# Side-chain edits in a minibinder against a bacterial NTP-binding protein

A lone cysteine sits among leucines, serines and arginines at a mostly helical site on the target, an NTP-binding protein from Gammaproteobacteria. All structures and binding outcomes here are computer predictions, not measurements.

Target sequence: MNGQFRAFEVRRNDPQTIAVVGDIDVHSVLLARREGEALLCEMEKACEVDLIDLGQAGSVVMSMLLCWMRLANAKSVELSIVNAPQRFSELCRASGLDRVLFGKRR

Starting binder, 85 residues: QFFFEIDFEDFSGSGERSFVIALNIALIQYLLYEQDNGFYKPIIKRIARSAARFFENAQENNEILPGLSKSEIKEYRRLLRRVLA

Predicted complex (target, then binder):
């Protein structure tokens, strides 16, 4: 069964923190999205998504985060994203998503 | 569920403006495909306004958009007008 390595990890670091680690691309993003949604479903009130160890990421990661924001909104969980690498932040700004993804709010 | 990806591991290419436009179009198409009738609407408009600004800046500076064909530019601008209407 297992001779393959995953280039990414989505894990619960703390009761209200999801860490996104490594590289996510078009072939892995659906699995990564579903793993984060499963963790979100176990959380209440707030979820912090920590991107300190995010590797190579593109539009699919932005899409994944937006899907998590939609789920969190439906559950009335406040989702915040922290520690995004500068390259990823710059890409989000170029798409007009910096306030959407990184803005403070309710 | 289906994702579009625009590979951009290299942001320093000569077609950077064209790349950002293509990225924004791919995101808009992805979000329009998703089954959510309201949450994404203002987000889609923000992405579309960003793409429109890149098109406007290129036109104002008489800059070409390498990597985008005339038909792609026409199609993308039509999509942006529809979304921003």
């Amino acid at each position: 069964m297992n001779g393959q390595f995953r280039a990414f990890e989505v894990r619960r670091n703390d009761p209200q923190t999801i860490a996104v680690v490594g590289d996510i691309d078009v072939h892995s993003v659906l699995l990564a999205r579903r793993e984060g949604e499963a963790l979100l479903c176990e959380m209440e009130k707030a979820c912090e998504v920590d991107l300190i160890d995010l590797g190579q990421a593109g539009s699919v990661v932005m899409s994944m985060l937006l899907c998590w924001m939609r789920l969190a909104n439906a559950k009335s969980v406040e989702l915040s994203i922290v520690n995004a690498p500068q390259r990823f932040s710059e890409l989000c700004r170029a798409s007009g998503l910096d306030r959407v993804l990184f803005g403070k709010r309710r | 569920q289906f994702f579009f990806e625009i590979d951009f591991e290299d942001f320093s290419g000569s077609g950077e403006r064209s790349f950002v436009i293509a990225l924004n179009i791919a995101l808009i198409q992805y979000l329009l495909y998703e089954q959510d009738n309201g949450f994404y609407k203002p987000i889609i408009k923000r992405i579309a306004r960003s793409a429109a600004r890149f098109f406007e800046n290129a036109q104002e500076n008489n800059e070409i958009l390498p990597g985008l064909s005339k038909s792609e530019i026409k199609e993308y601008r039509r999509l942006l007008r529809r979304v921003l209407a």

The binder initially docks mainly through its second and third helices. Edits always refer to the binder, and each variant is compared with the parent sequence, the best design up to that point.

## 1. Leu23Glu

Leu23Glu is predicted to diminish binding. In helix 2, the leucine rests against target Ser59, Met62 and Leu91. Glutamate hydrogen-bonds to that serine but loses both hydrophobic partners, and the pose shifts. The new bonds probably cannot repay the cost of placing a charge in a greasy patch.

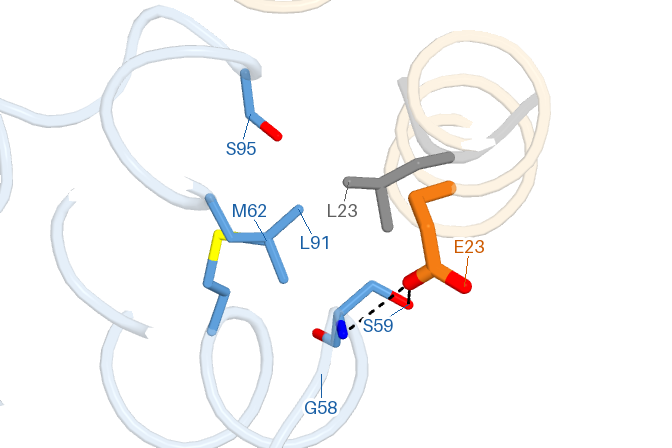
Leu23Glu near target Ser59, Met62 and Leu91, with the old side chain gray, the new one orange and target residues blue. Throughout, dashed lines are the polar contacts of just the one model drawn; some don't hold up in repeat predictions, and the text doesn't count them.

## 2. Val20Gln

The predicted effect of Val20Gln is strongly negative. The helix 2 valine packs against target Ala94, whereas the variant cannot be docked with confidence. A small nonpolar surface plausibly suits a branched hydrocarbon better than a flexible amide.

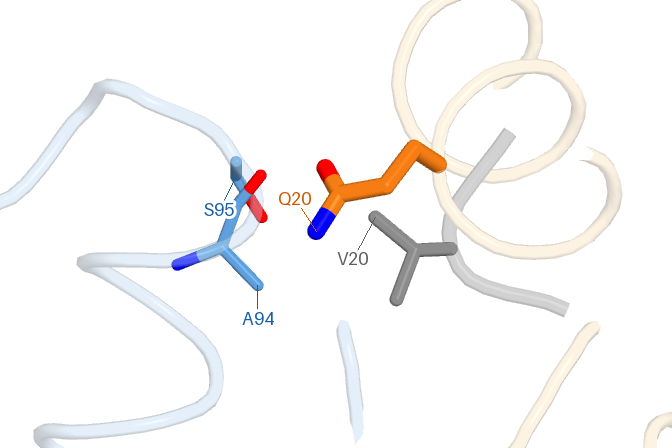
Val20Gln beside target Ala94 and Ser95.

## 3. Ala26His and Gln35Gly

Together, Ala26His and Gln35Gly are expected to enhance affinity, and both are carried forward. Position 26, in helix 2, has no persistent target contact before or after, and glycine removes only a glancing touch between the loop glutamine and target Arg70. These contacts do not explain the gain.

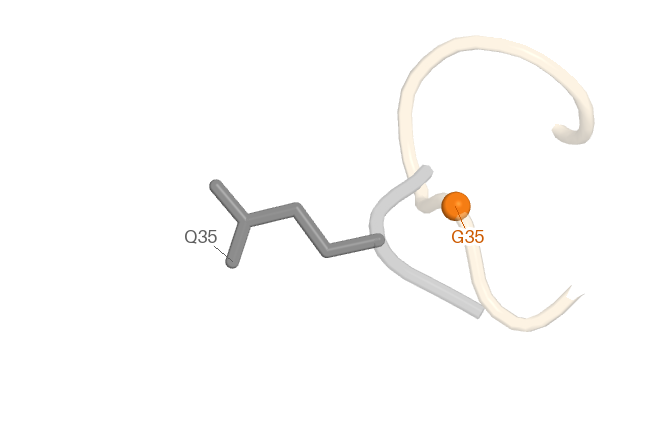
Gln35Gly, with no target residue near enough to draw.

## 4. Ser50Asn

Ser50Asn is expected to reduce affinity. Both side chains hydrogen-bond from helix 3 to the backbone of target Ala94, but packing moves from target Ser95 to Gly96. Binder Asn24 and Leu27 also lose packing against target Ser95 and Ser63, respectively, suggesting that the larger amide disturbs a close fit.

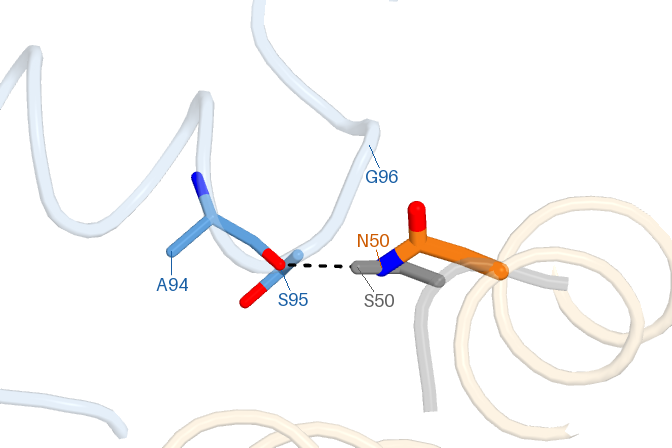
Ser50Asn beside target Ala94, Ser95 and Gly96.

## 5. Phe8Tyr

With Phe8Tyr, predicted binding is essentially unchanged, so the parent sequence stays. The helix 1 phenylalanine only grazes target Glu90 in the parent, and tyrosine finds no lasting partner. The added hydroxyl apparently matters little at this peripheral position.

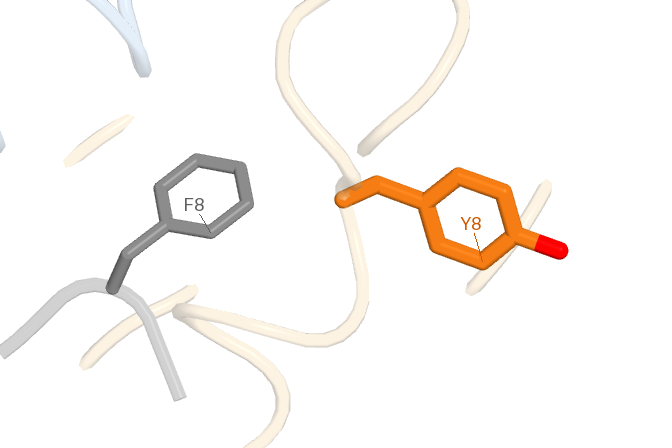
Phe8Tyr, with the old binder laid onto the new pose and no target residue within drawing range.

## 6. Val20Gln and Asn24Met

Combining Val20Gln with Asn24Met is predicted to diminish binding sharply. Glutamine merely brushes target Ala94 and its neighbors, while methionine keeps the asparagine's packing on target Ser95 but loses its hydrogen bond. The pose shifts, and binder Asp36 parts from target Arg70. Val20Gln was already very unfavorable alone, so methionine's share is unclear.

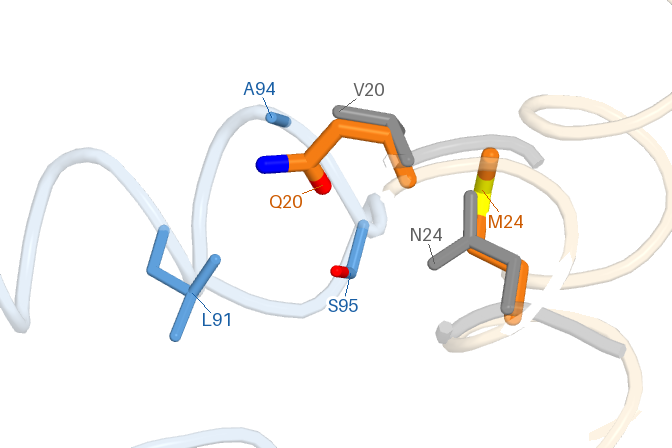
Val20Gln and Asn24Met near target Leu91, Ala94 and Ser95.

## 7. Asn24Lys, Leu27Val, Tyr30Trp and Glu34Arg

For Asn24Lys, Leu27Val, Tyr30Trp and Glu34Arg together, the predicted effect is severely negative. No reliable pose emerges. In the parent, these helix 2 residues hydrogen-bond to target Ser95 (Asn24), pack against target Met62 and Ser63 (Leu27), and engage target Arg33 by a hydrogen bond (Tyr30) and a salt bridge (Glu34). Charge reversal opposite that arginine is a plausible liability, but no edit is isolated.

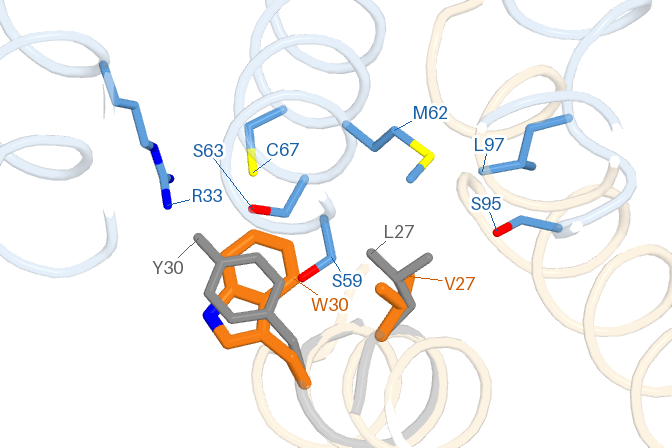
Tyr30Trp and Leu27Val laid onto the parent's pose, near target Arg33, Met62, Ser63 and Cys67.

## 8. Glu34Asp and Ile47Asp

A large drop in affinity is expected from Glu34Asp with Ile47Asp. The docking becomes uncertain. A shorter acid at position 34 may not reach target Arg33, while aspartate at 47, in helix 3, puts a charge where isoleucine packed against target Leu97. Either could be responsible.

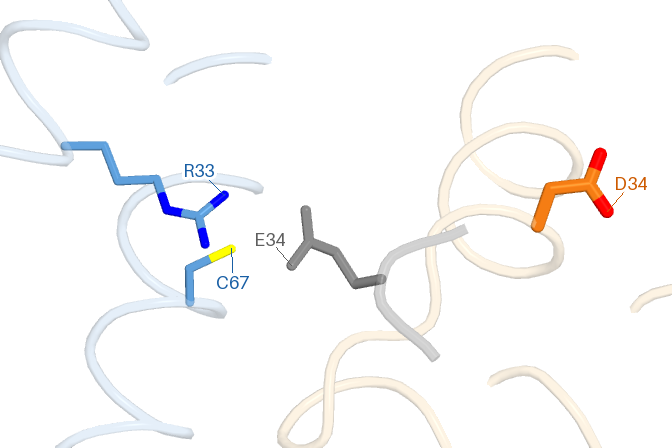
Glu34Asp laid onto the parent's pose, near target Arg33 and Cys67.

## 9. Arg46Asn and Ile47Met

Arg46Asn and Ile47Met, both in helix 3, are jointly predicted to diminish binding. Asparagine removes a positive charge near target Arg99, but gives up packing on target Val100 and only skims target Gly96. Methionine still contacts target Leu97. Lost packing may outweigh the relief of repulsion, although salt bridging to target Arg70 also passes from binder Asp36 to Glu34.

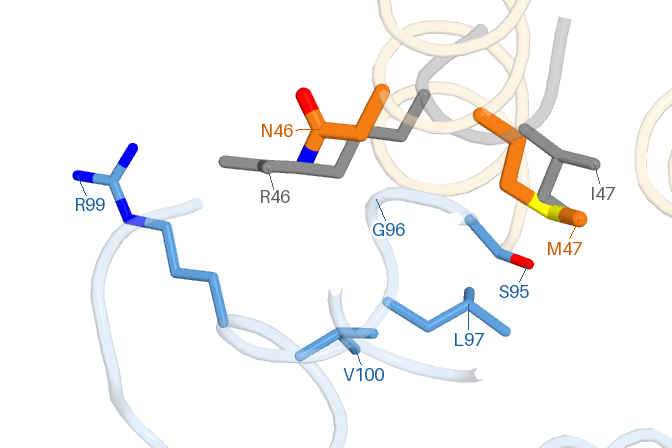
Arg46Asn and Ile47Met near target Gly96, Leu97, Arg99 and Val100.

## 10. Tyr40Trp

Tyr40Trp is predicted to boost binding and joins the parent sequence. From helix 3, tryptophan keeps the tyrosine's packing on target Leu66 and Arg70 and also reaches target Cys67. The broader ring probably covers this patch more fully. Binder Glu34 gains a salt bridge to target Arg70, while binder Tyr30 loses its hydrogen bond to target Arg33.

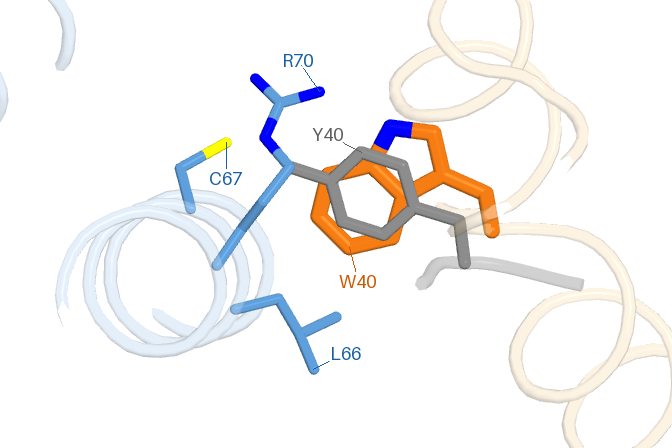
Tyr40Trp against target Leu66, Cys67 and Arg70.

## 11. Asp7Gly, Phe11Gly, Phe39Asp and Phe54Val

Asp7Gly, Phe11Gly, Phe39Asp and Phe54Val are together expected to reduce affinity greatly. The complex has no dependable pose. Binder Asp7 and Phe11 had little or no target contact, whereas Phe39 and Phe54 in helix 3 lay against target Arg70 and Ala94, respectively. Removing so much aromatic bulk could harm the interface, the binder's fold or both.

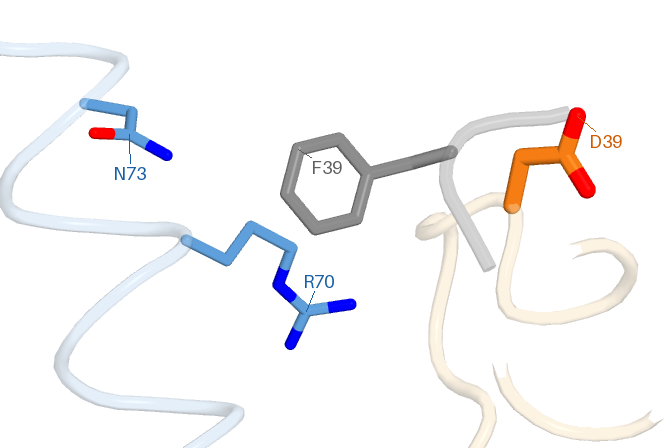
Phe39Asp near target Arg70 and Asn73.

## 12. Phe4Ile and Asp36Ile

The loop edits Phe4Ile and Asp36Ile have a strongly negative predicted effect. The phenylalanine had packed on target Gly58, and the aspartate had formed a salt bridge with target Arg70. Neither isoleucine holds a contact, the pose moves, and binder Trp40 leaves target Cys67. Losing the charge pair is a plausible cause, though untested alone.

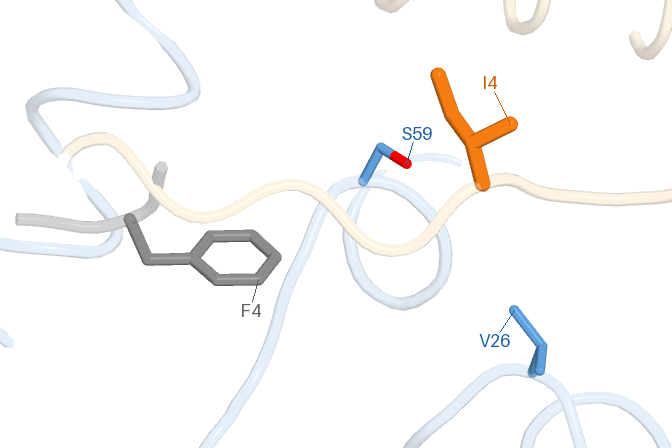
Phe4Ile near target Val26 and Ser59, with the old binder laid onto the new pose.

## 13. Phe4His, Phe8Tyr, Val20Ile and Ile43Thr

Phe4His, Phe8Tyr, Val20Ile and Ile43Thr are collectively expected to enhance affinity, and all are retained. Histidine drops the contact with target Gly58, and position 8 stays clear of the target. Isoleucine preserves nonpolar packing on target Ala94, while threonine in helix 3 keeps target Leu66 but loses Val100. No new contact accounts for the gain, and no single edit can be credited.

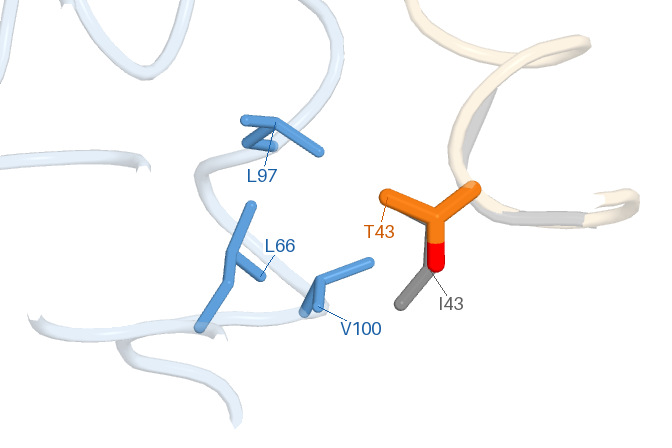
Ile43Thr near target Leu66, Leu97 and Val100.

## 14. Tyr30Leu and Phe39Tyr

The predicted effect of Tyr30Leu with Phe39Tyr is positive, and both enter the parent sequence. Leucine retains packing on target Val60 and Ser63 and adds Ser59, while the ring at 39 stays against target Arg70. Binder Phe11 also gains contact with target Glu90. Leucine may sit more snugly than tyrosine, but the pair is not separated.

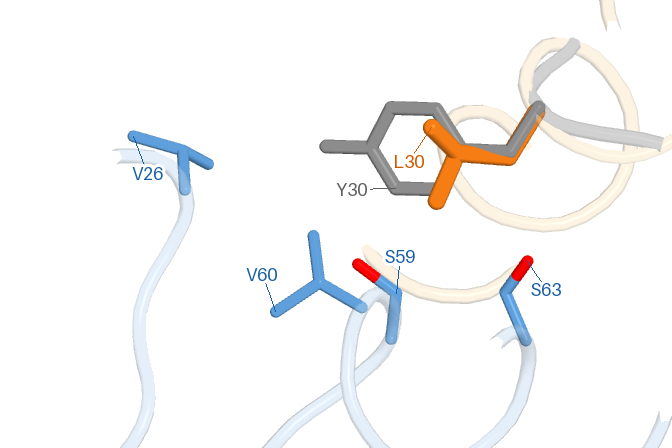
Tyr30Leu near target Val26, Ser59, Val60 and Ser63.

## 15. Phe19Val, Ile28Val, Tyr39Trp and Ser50Asn

Phe19Val, Ile28Val, Tyr39Trp and Ser50Asn in combination are predicted to diminish binding substantially. No convincing pose is found. The valines shrink helix 2 residues with little or no target contact, and tryptophan enlarges the ring facing target Arg70. Ser50Asn, beside target Ala94, was unfavorable alone and may contribute again.

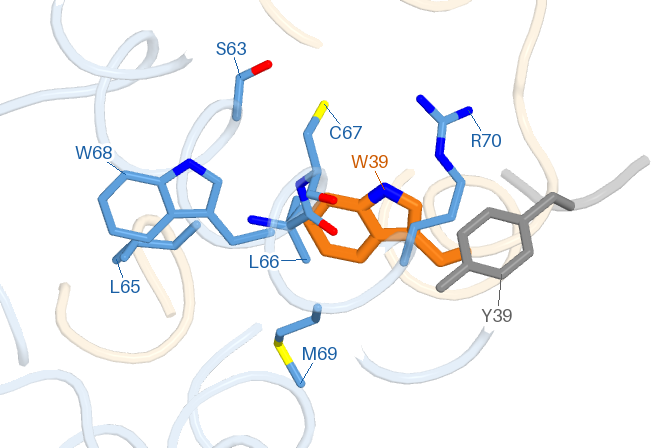
Tyr39Trp laid onto the parent's pose, near target Leu66, Met69 and Arg70.

## 16. Gln1Leu and Leu31Tyr

Pairing Gln1Leu with Leu31Tyr is expected to reduce affinity markedly. The binder can no longer be placed confidently. In the parent, the terminal glutamine has no stable target contact, whereas Leu31 in helix 2 packs against target Leu66. Crowding by the larger, polar-tipped ring is therefore the likelier explanation.

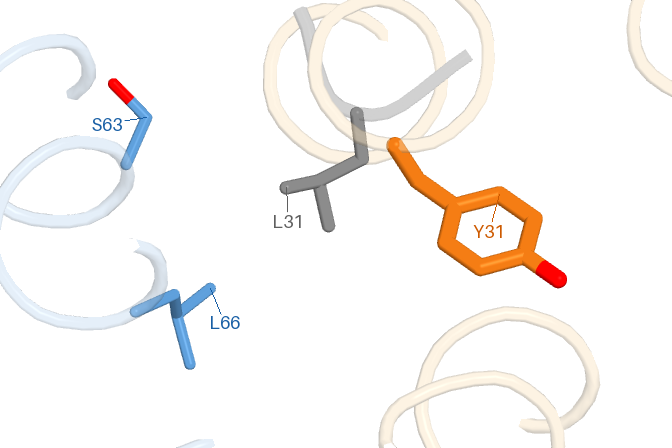
Leu31Tyr beside target Ser63 and Leu66.

## 17. Leu23Ala and Asn24Leu

Leu23Ala with Asn24Leu has a large negative predicted effect. Alanine still touches target Leu91 but no longer reaches target Ser59 or Met62. Leucine at 24 packs on target Ala94 and Ser95, yet cannot make the asparagine's hydrogen bonds to them. Both lost bulk and lost polar pairing probably matter.

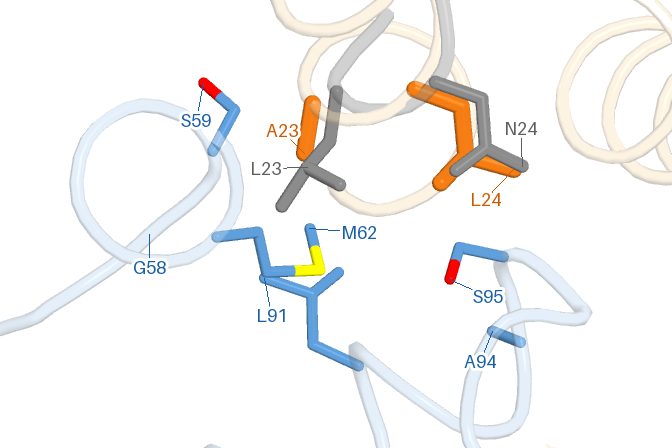
Leu23Ala and Asn24Leu near target Ser59, Met62, Leu91, Ala94 and Ser95.

## 18. Asn24Ala and Leu27Met

Asn24Ala plus Leu27Met is predicted to diminish binding greatly. The pose is unreliable. Alanine lacks the amide that bonded to target Ala94 and Ser95, and flexible methionine may fit target Ser59, Met62 and Ser63 less well than leucine does. Their separate effects are unknown.

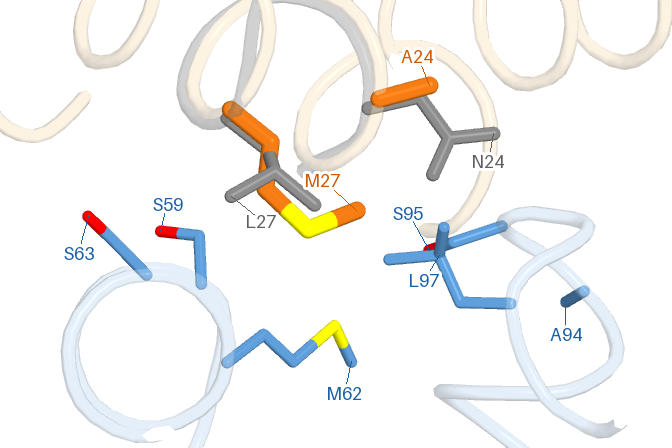
Asn24Ala and Leu27Met laid onto the parent's pose, near target Ser59, Met62, Ser63, Ala94 and Ser95.

## 19. Leu27Arg and Phe54Val

Affinity is expected to fall steeply with Leu27Arg and Phe54Val. There is no trustworthy docked structure. Arginine brings a long, charged chain to the spot where leucine met target Met62 and its nearby serines, and valine may be too short to replace the ring on target Ala94. Either change could undermine packing.

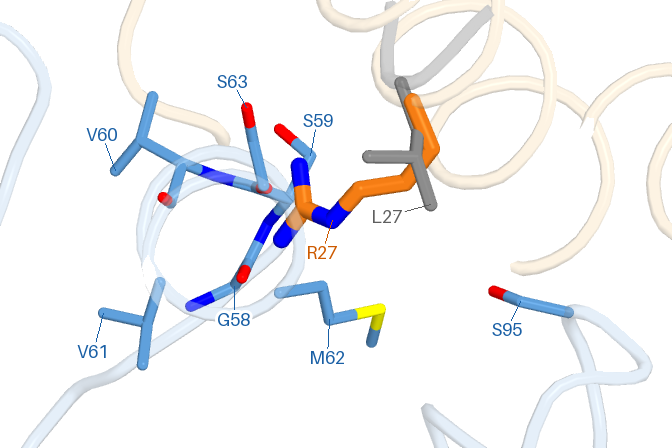
Leu27Arg laid onto the parent's pose, near target Ser59, Met62 and Ser63.

## The final design

The best design is variant 14, with far stronger predicted binding than the start and a confidently modelled interface. It carries Phe4His, Phe8Tyr, Val20Ile, Ala26His, Tyr30Leu, Gln35Gly, Phe39Tyr, Tyr40Trp and Ile43Thr. In this complex, binder His26 hydrogen-bonds to target Ser59, and binder Glu16 forms a salt bridge with target Arg87.

Final sequence: QFFHEIDYEDFSGSGERSFIIALNIHLIQLLLYEGDNGYWKPTIKRIARSAARFFENAQENNEILPGLSKSEIKEYRRLLRRVLA

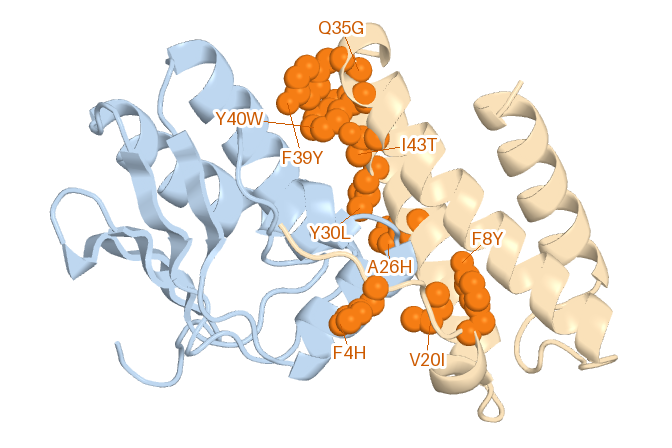
The final complex, with the target pale blue, the binder pale orange and side chains that differ from the start as orange spheres.

## What this target wants from a binder

The predictions favor a nonpolar face on binder helix 2: valine or isoleucine at 20 against target Ala94, and leucines at 23, 27, 30 and 31 along the surface formed by target Ser59, Val60, Met62, Ser63, Leu66 and Leu91. On helix 3, they favor tryptophan at 40 over target Leu66, Cys67 and Arg70, the only single edit predicted to boost binding. The best design also keeps aromatic rings at 39 and 54, isoleucine at 47 against target Leu97, and arginine at 46 against target Val100.

Compact polar side chains, binder Asn24 and Ser50, are favored for hydrogen bonding around target Ala94 and Ser95. Acidic binder Glu34 complements target Arg33 and Arg70, with Asp36 also pairing with the latter.

The clearest substitutions to avoid, on these predictions, are glutamine at 20, glutamate at 23 and asparagine at 50, each unfavorable alone. Replacing binder Asn24, Leu27, Leu31, Glu34, Asp36, Ile47 or Phe54 also looks risky, though that evidence comes only from combined edits.